# An antibody Fv against an FCP1 homology domain

The target is an FCP1 homology domain-containing protein from Candidatus Levybacteria. The site centers on a short helix and the loop that follows it, bordered by aromatic and charged residues from elsewhere in the chain.

Target sequence: MKLSSKKPIVLFDIDYTLFDTALFKQSGLSMHKIYAEVTQTLDGLNNFATLGIFSKGETQFQKTKLEKTGMAKFFKEENVHIFDNKDANLIKIIDKYKGLKIFIIDDKLEILYSAKMYMDQLFTIWVKRGWYAENQKAIPDFIPDAEVENLSDVVRIVKSNV

Starting Fv: VH: EVKLEESGGGLVQPGGSMKLSCVASGIEFRYSITSWVRQSPEKGLEWVAEIDTDYFGYATHYAASVKGRFTISRDDSKSSVYLQMNNLRPEDTGIYYCTTVSELLPNGEYWGQGTSLTVSS VL: DIVLTQSPASLAVSLGQRATISCRASESVIFRGATLLNWFQQRPGQPPKLLIYAASNLASGVPARFSGSGSGTDFSLNIHPMEEDDTAMYFCQQTRSYPRTFGGGTKLEIK

Co-folded model of the target and the binder:
Amino acid sequence: MKLSSKKPIVLFDIDYTLFDTALFKQSGLSMHKIYAEVTQTLDGLNNFATLGIFSKGETQFQKTKLEKTGMAKFFKEENVHIFDNKDANLIKIIDKYKGLKIFIIDDKLEILYSAKMYMDQLFTIWVKRGWYAENQKAIPDFIPDAEVENLSDVVRIVKSNV
Amino acid sequence: EVKLEESGGGLVQPGGSMKLSCVASGIEFRYSITSWVRQSPEKGLEWVAEIDTDYFGYATHYAASVKGRFTISRDDSKSSVYLQMNNLRPEDTGIYYCTTVSELLPNGEYWGQGTSLTVSS
Amino acid sequence: DIVLTQSPASLAVSLGQRATISCRASESVIFRGATLLNWFQQRPGQPPKLLIYAASNLASGVPARFSGSGSGTDFSLNIHPMEEDDTAMYFCQQTRSYPRTFGGGTKLEIK
């Protein structure tokens, strides 16, 4: 039986969210790895959600992370958004998916806050791992819609909040 | 062709100061982590200092033996990294290599030819 | 600081034979599932050149006669067959922790 609702869009950051950036740095930028639960998470979402990337960085540098880890196959190019200035492009990317249920998954609270302030009905998921989780300051009066230590619960969270 | 060219070495008395420079060509330097490594007959290869990319906030790291005396810095617009060395000691004597790593480099890591520093009275 | 101890300090190997150089770390060099132990070759009058990264991966352009192996704290660099151009100093390096550290080196020459 097929449900007739529009598919949600799930936008992932790359670094510290899908890609093990701590390992990448400590290895002298030689080891390209994803976290252990990432493939299962992307597989579990792929049948009922559109998967996208919203990442800060230089396009080729960040695309290499997707290619060398085998993640690129999960994301259609039209849903891969890489910008030197992620904040300056946030509204444009959210507006591209206007009319869909939008999930944004990121380790940085500032991006999640800005997204929520622009569009209150989108769903923010904070991934509490990596450098920013340990070192960034809390944003007063902002609580992400969900907080996770890794992506293991993301399929359940997305299904429960469409 | 990737090239790293160190300069600024020479003879200096104990307690003196010296600034080393390294200029990179043939790479996208702003995406490279850059380090200084020194070599002497007595201590072999010794990592000295490292400066991360803009992406990692230009974070710096130092060997304990040089912390507080040496300062690593970079200027991405000039594809350059520097090592300011103050209060030099005889044990700082050696060949100083500039090294880079980047996912965009063909072999993953490059070293310059080195510049010689001698700290002696 | 992670101390890397290489053995032997000097090794002479006949052309065509196997050279084995050992590196022992004072503590594990595993970081997030990867073994952050590298090998460098330094020919006379030249800077070091990366041969092996993450214990067993060949750097670009390095011949297959070089191989690395080991786990946790005990590592080996193997060269087989030994060739004239392999006369050099060889160093292991760890990048698991700051400070990055090197082994004391092994001088390899033709017997």

All structures and outcomes here are computed, so a higher rank means better predicted binding, not a measurement. Each mutant is compared with the parent, the best design so far. Binder residues are marked VH or VL and numbered sequentially along each chain.

## CDR-L1 and the target helix

VL Arg32Tyr ranks level with the parent and is not kept. The CDR-L1 arginine packs on target Asp20 and Leu23 and forms a salt bridge with Asp20. Tyrosine preserves the packing without the charge, which suggests that the salt bridge is dispensable.

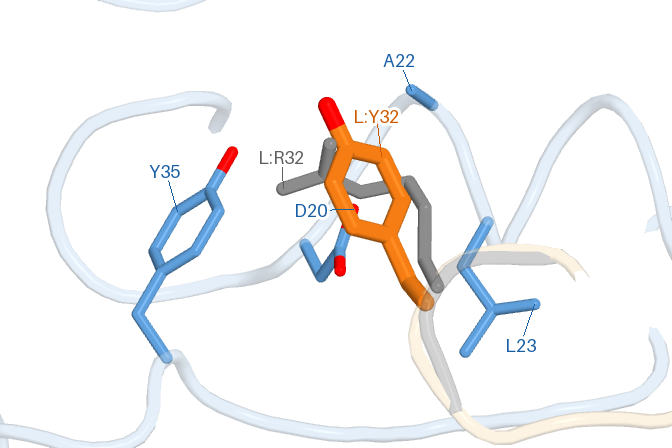
VL Arg32Tyr near target Asp20 and Leu23, with the old side chain gray, the new one orange and target residues blue. Only one of the repeated predictions is pictured each time, with dashes for its possible hydrogen bonds; the text follows the consensus of the predictions, so the two can differ.

VL Phe31Leu ranks higher and becomes the parent. Phenylalanine lies against target Ala22, Leu23 and Gln26, whereas leucine touches only the latter two. Contacts also shift elsewhere, with VL Ala34 reaching target Met31. A smaller hydrophobic side chain may let the loop settle more comfortably against the helix.

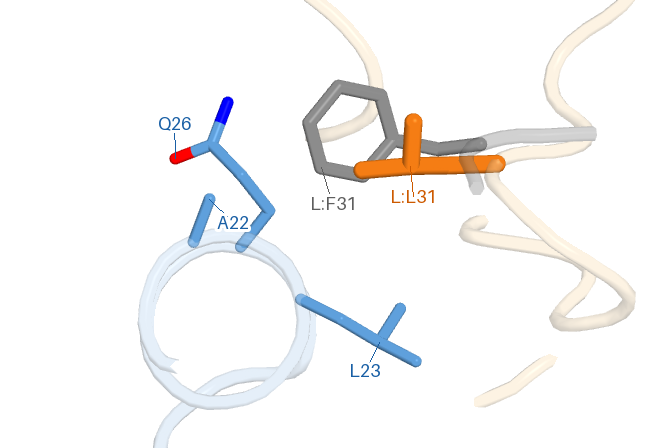
VL Phe31Leu beside target Ala22, Leu23 and Gln26.

VH Ala59Ser + VL Leu31Trp ranks lower. Tryptophan recovers the contact with target Ala22, while serine in CDR-H2 only grazes target Trp131, on which alanine packs. Either renewed bulk at VL 31 or weaker nonpolar packing at VH 59 could be responsible.

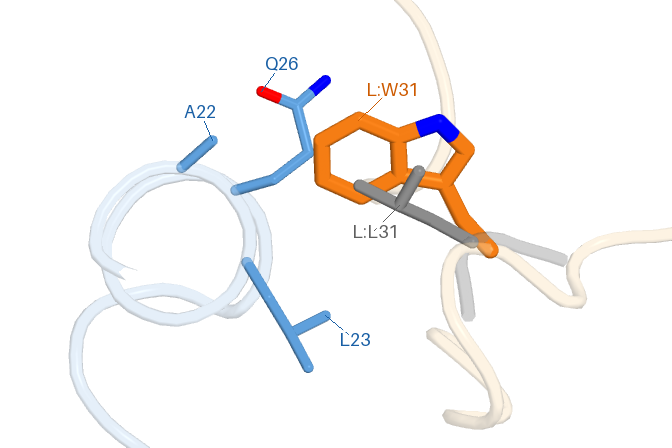
VL Leu31Trp beside target Ala22, Leu23 and Gln26.

## Around target Lys25 and Gln26

VH Ile33Gln falls below the parent in rank. The CDR-H1 isoleucine packs on target Leu29, but glutamine merely brushes Lys25, Gly28 and Leu29. A hydrogen bond from the VL Thr95 backbone to target Gln26 also disappears. A polar amide is probably a poor substitute beside leucine.

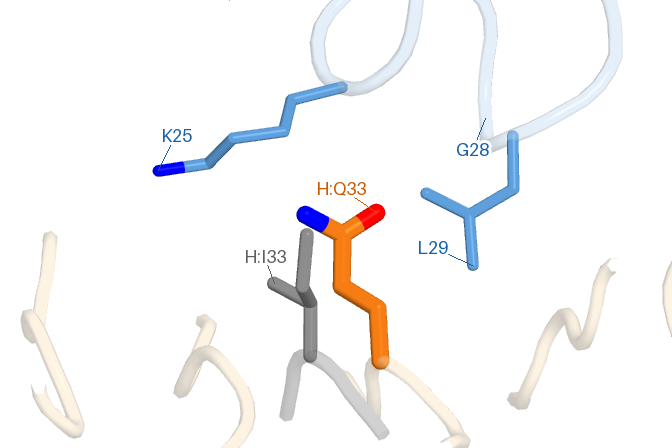
VH Ile33Gln near target Lys25, Gly28 and Leu29.

VH Asp52Leu + VL Ala54Ser also ranks lower. Leucine in CDR-H2 packs on target Lys25 but cannot replace the aspartate's salt bridge to it. At VL 54, both residues have only marginal contact around target Met31. The lost charge pair is the likelier cause, although it is not tested alone.

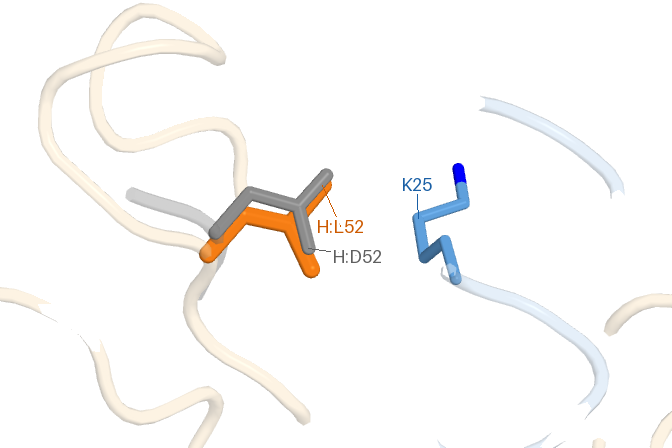
VH Asp52Leu next to target Lys25.

With VL Arg32Pro + VL Tyr98Glu, the design ranks lower. Proline gives up the contacts with target Asp20, and glutamate in CDR-L3 loses the tyrosine's light touch on Lys25 and Gln26. VL Leu31 also leaves the helix, and the VL Thr95 backbone loses its bond to target Gln26. Since tyrosine is tolerated at VL 32, proline's backbone restriction or the new acid seems a better explanation than the missing salt bridge.

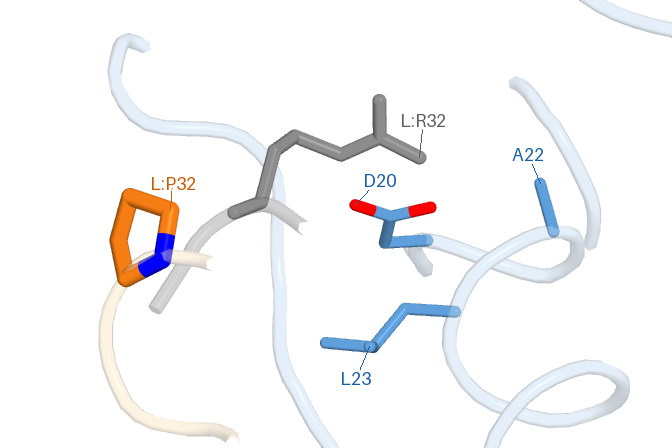
VL Arg32Pro near target Asp20, Ala22 and Leu23.

## The VH loops and their neighbors

VH Arg30Lys + VH Tyr55Lys leaves the rank essentially unchanged, and the parent stays. Lysine at VH 30 maintains the salt bridge to target Asp84. At VH 55, tyrosine packs on target Lys56 and Gly57 and hydrogen bonds to the Glu58 backbone. Lysine instead pairs with target Asp15 and bonds to Gln62 and Tyr132, but approaches the like charge of Lys65. These gains and losses may cancel.

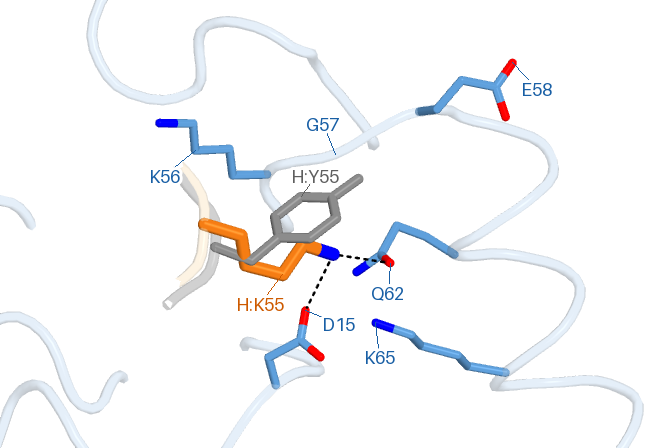
VH Tyr55Lys among target Asp15, Lys56, Gly57, Glu58, Gln62 and Lys65.

VH Val101Tyr + VL Thr95His ranks far lower. Tyrosine in CDR-H3 packs on target Gly28 and Leu29, as valine does. Histidine in CDR-L3 retains the hydrogen bonds to target Gln26 and adds packing on Ser27. The contacts do not explain the drop, though both residues are larger and might crowd the center of the interface.

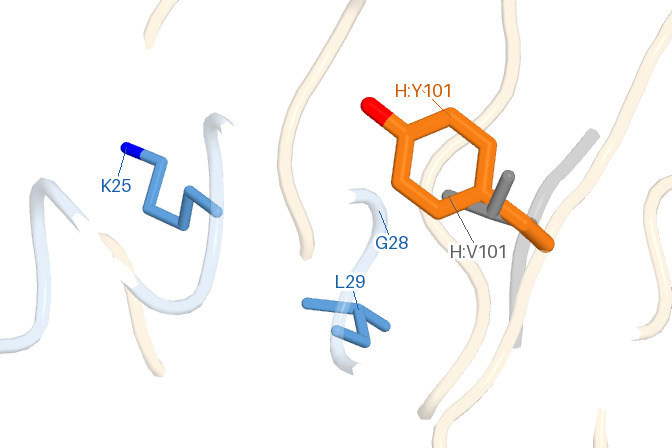
VH Val101Tyr beside target Lys25, Gly28 and Leu29.

VH Gly57Asp + VL Arg32Ser ranks higher, and both mutations are carried forward. The CDR-H2 glycine offers only a backbone hydrogen bond to target Tyr132. Aspartate bonds to and packs on that tyrosine, and forms salt bridges with target Lys56 and Lys108. Serine exchanges the salt bridge to target Asp20 for a hydrogen bond, packs on Leu23 and makes a backbone hydrogen bond with Lys33. An acid between two lysines is a plausible gain, but either mutation may contribute.

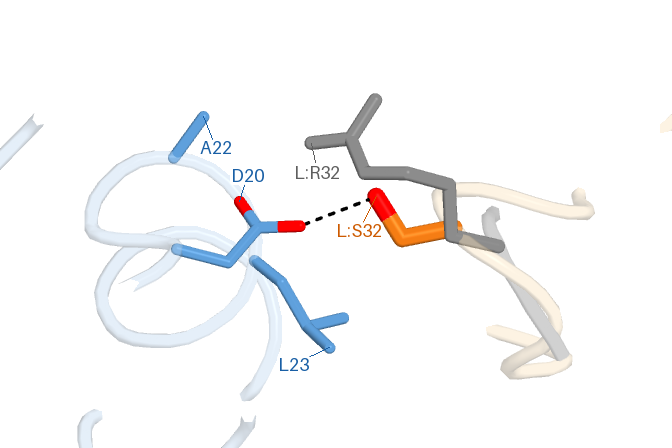
VL Arg32Ser near target Asp20, Ala22 and Leu23.

VH Asp52Arg + VH Phe56Tyr ranks far below this new parent, and no reliable pose is predicted. Arginine puts a positive charge where aspartate pairs with target Lys25, and tyrosine adds a hydroxyl to a ring that packs on target Thr21 and Lys25. Repulsion would fit the earlier Asp52Leu mutant, but without a pose it remains conjecture.

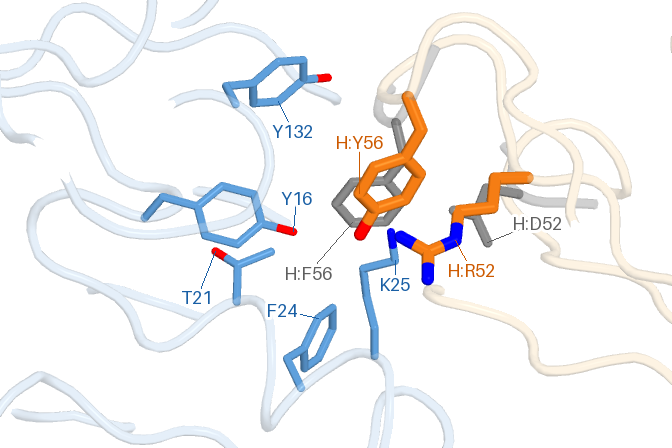
VH Asp52Arg + VH Phe56Tyr laid onto the parent's pose, near target Tyr16, Thr21, Phe24, Lys25 and Tyr132.

## The nonpolar surface from target Leu23 to Met31

VL Ala34Val ranks about the same as the parent and is set aside. Alanine in CDR-L1 packs on target Met31, and valine reaches Leu23 as well. The extra hydrophobic contact is apparently not enough by itself.

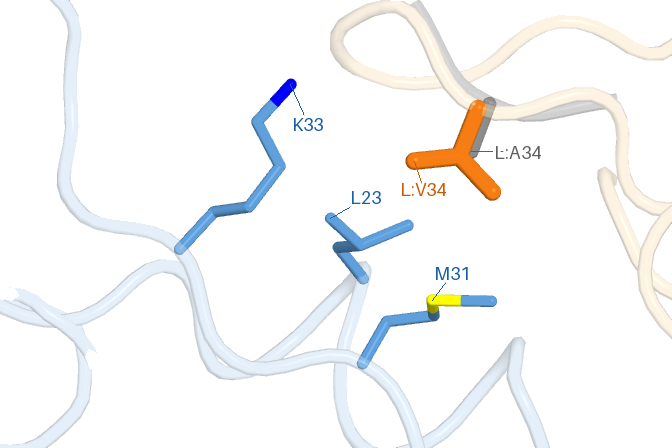
VL Ala34Val near target Leu23, Met31 and Lys33.

VH Glu103Tyr + VL Ser32Gly ranks lower. Tyrosine in CDR-H3 keeps the glutamate's packing on target Phe24, Leu29 and Phe61 and adds a hydrogen bond to Thr64, but VH Tyr31 and VH Leu104 lose contact with target Phe61. Glycine forfeits the serine's hydrogen bonds to target Asp20 and Lys33. The ring may displace its neighbors, or glycine may loosen CDR-L1.

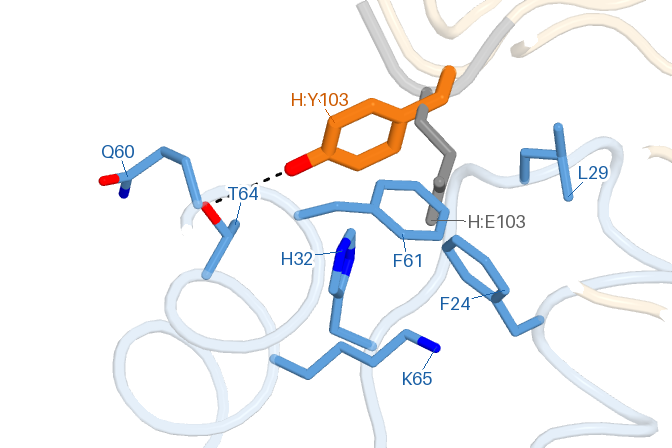
VH Glu103Tyr among target Phe24, Leu29, Phe61 and Thr64.

VL Ala34Val + VL Arg100Tyr ranks higher and becomes the parent. Valine again spans target Leu23 and Met31, while tyrosine in CDR-L3 replaces the arginine's hydrogen bond to target Gln26 with packing. Elsewhere, VH Phe56 gains contact with target Asp15 and Tyr16, and some packing on Leu29 is lost. Because valine alone makes no difference on the same parent, the gain probably depends on the tyrosine, alone or together with valine.

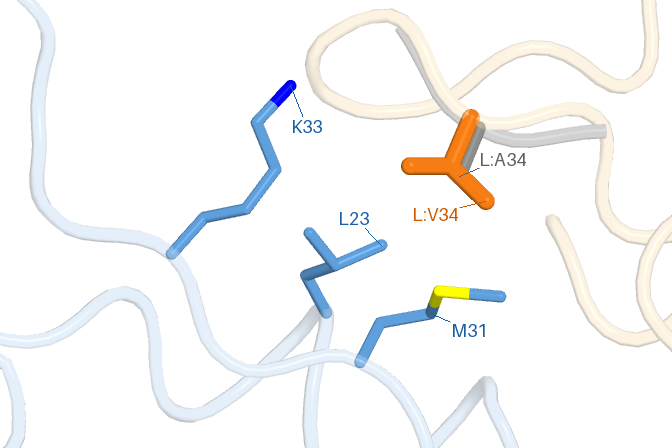
VL Ala34Val with target Leu23, Met31 and Lys33.

VL Ala54Val ranks alongside the parent and is not adopted. Valine in CDR-L2 packs on target Met31, which alanine hardly reaches, but VL Tyr53 loses its own contact with that methionine. One contact seems simply to replace another.

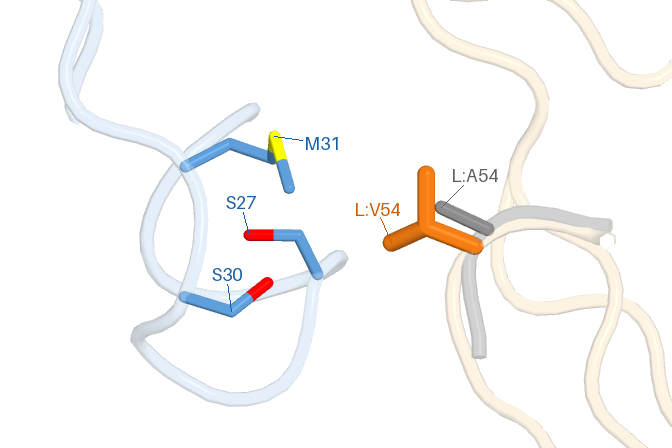
VL Ala54Val near target Ser27, Ser30 and Met31.

## The resulting interface

The best design carries VH Gly57Asp + VL Phe31Leu + VL Arg32Ser + VL Ala34Val + VL Arg100Tyr. It ranks far higher than the starting Fv, and its interface is predicted with confidence.

Final Fv: VH: EVKLEESGGGLVQPGGSMKLSCVASGIEFRYSITSWVRQSPEKGLEWVAEIDTDYFDYATHYAASVKGRFTISRDDSKSSVYLQMNNLRPEDTGIYYCTTVSELLPNGEYWGQGTSLTVSS VL: DIVLTQSPASLAVSLGQRATISCRASESVILSGVTLLNWFQQRPGQPPKLLIYAASNLASGVPARFSGSGSGTDFSLNIHPMEEDDTAMYFCQQTRSYPYTFGGGTKLEIK

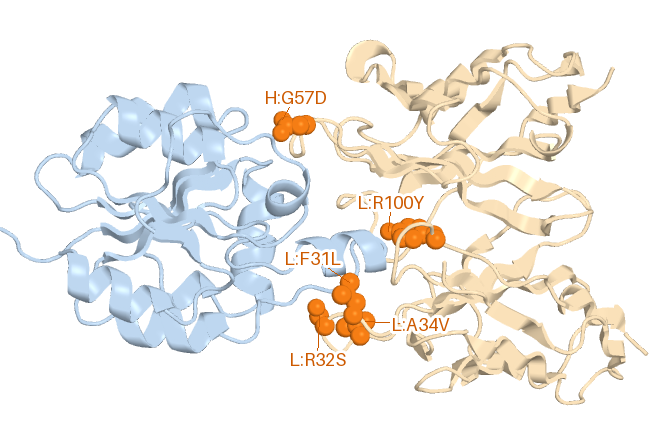
The final complex, with the target pale blue, the binder pale orange and side chains that differ from the start as orange spheres.

The predictions favor acids at VH 52, facing target Lys25, and at VH 57, facing target Lys56 and Lys108, with a basic residue at VH 30 for target Asp84. They favor modest hydrophobic side chains at VL 31 and VL 34 around target Leu23, and at VH 33 and VH 101 near target Lys25 and Leu29. A small hydrogen-bonding residue at VL 32 suits target Asp20. Target Gln26 is held by hydrogen bonds from VL Thr95 and VL Arg96 and by tyrosines at VL 98 and VL 100.

The predictions disfavor glutamine at VH 33 and a return to phenylalanine at VL 31. On the less certain evidence of paired mutations, they also argue against removing or reversing the VH 52 charge, placing proline or glycine at VL 32, and adding bulky rings at VL 31, VL 95, VH 101 or VH 103.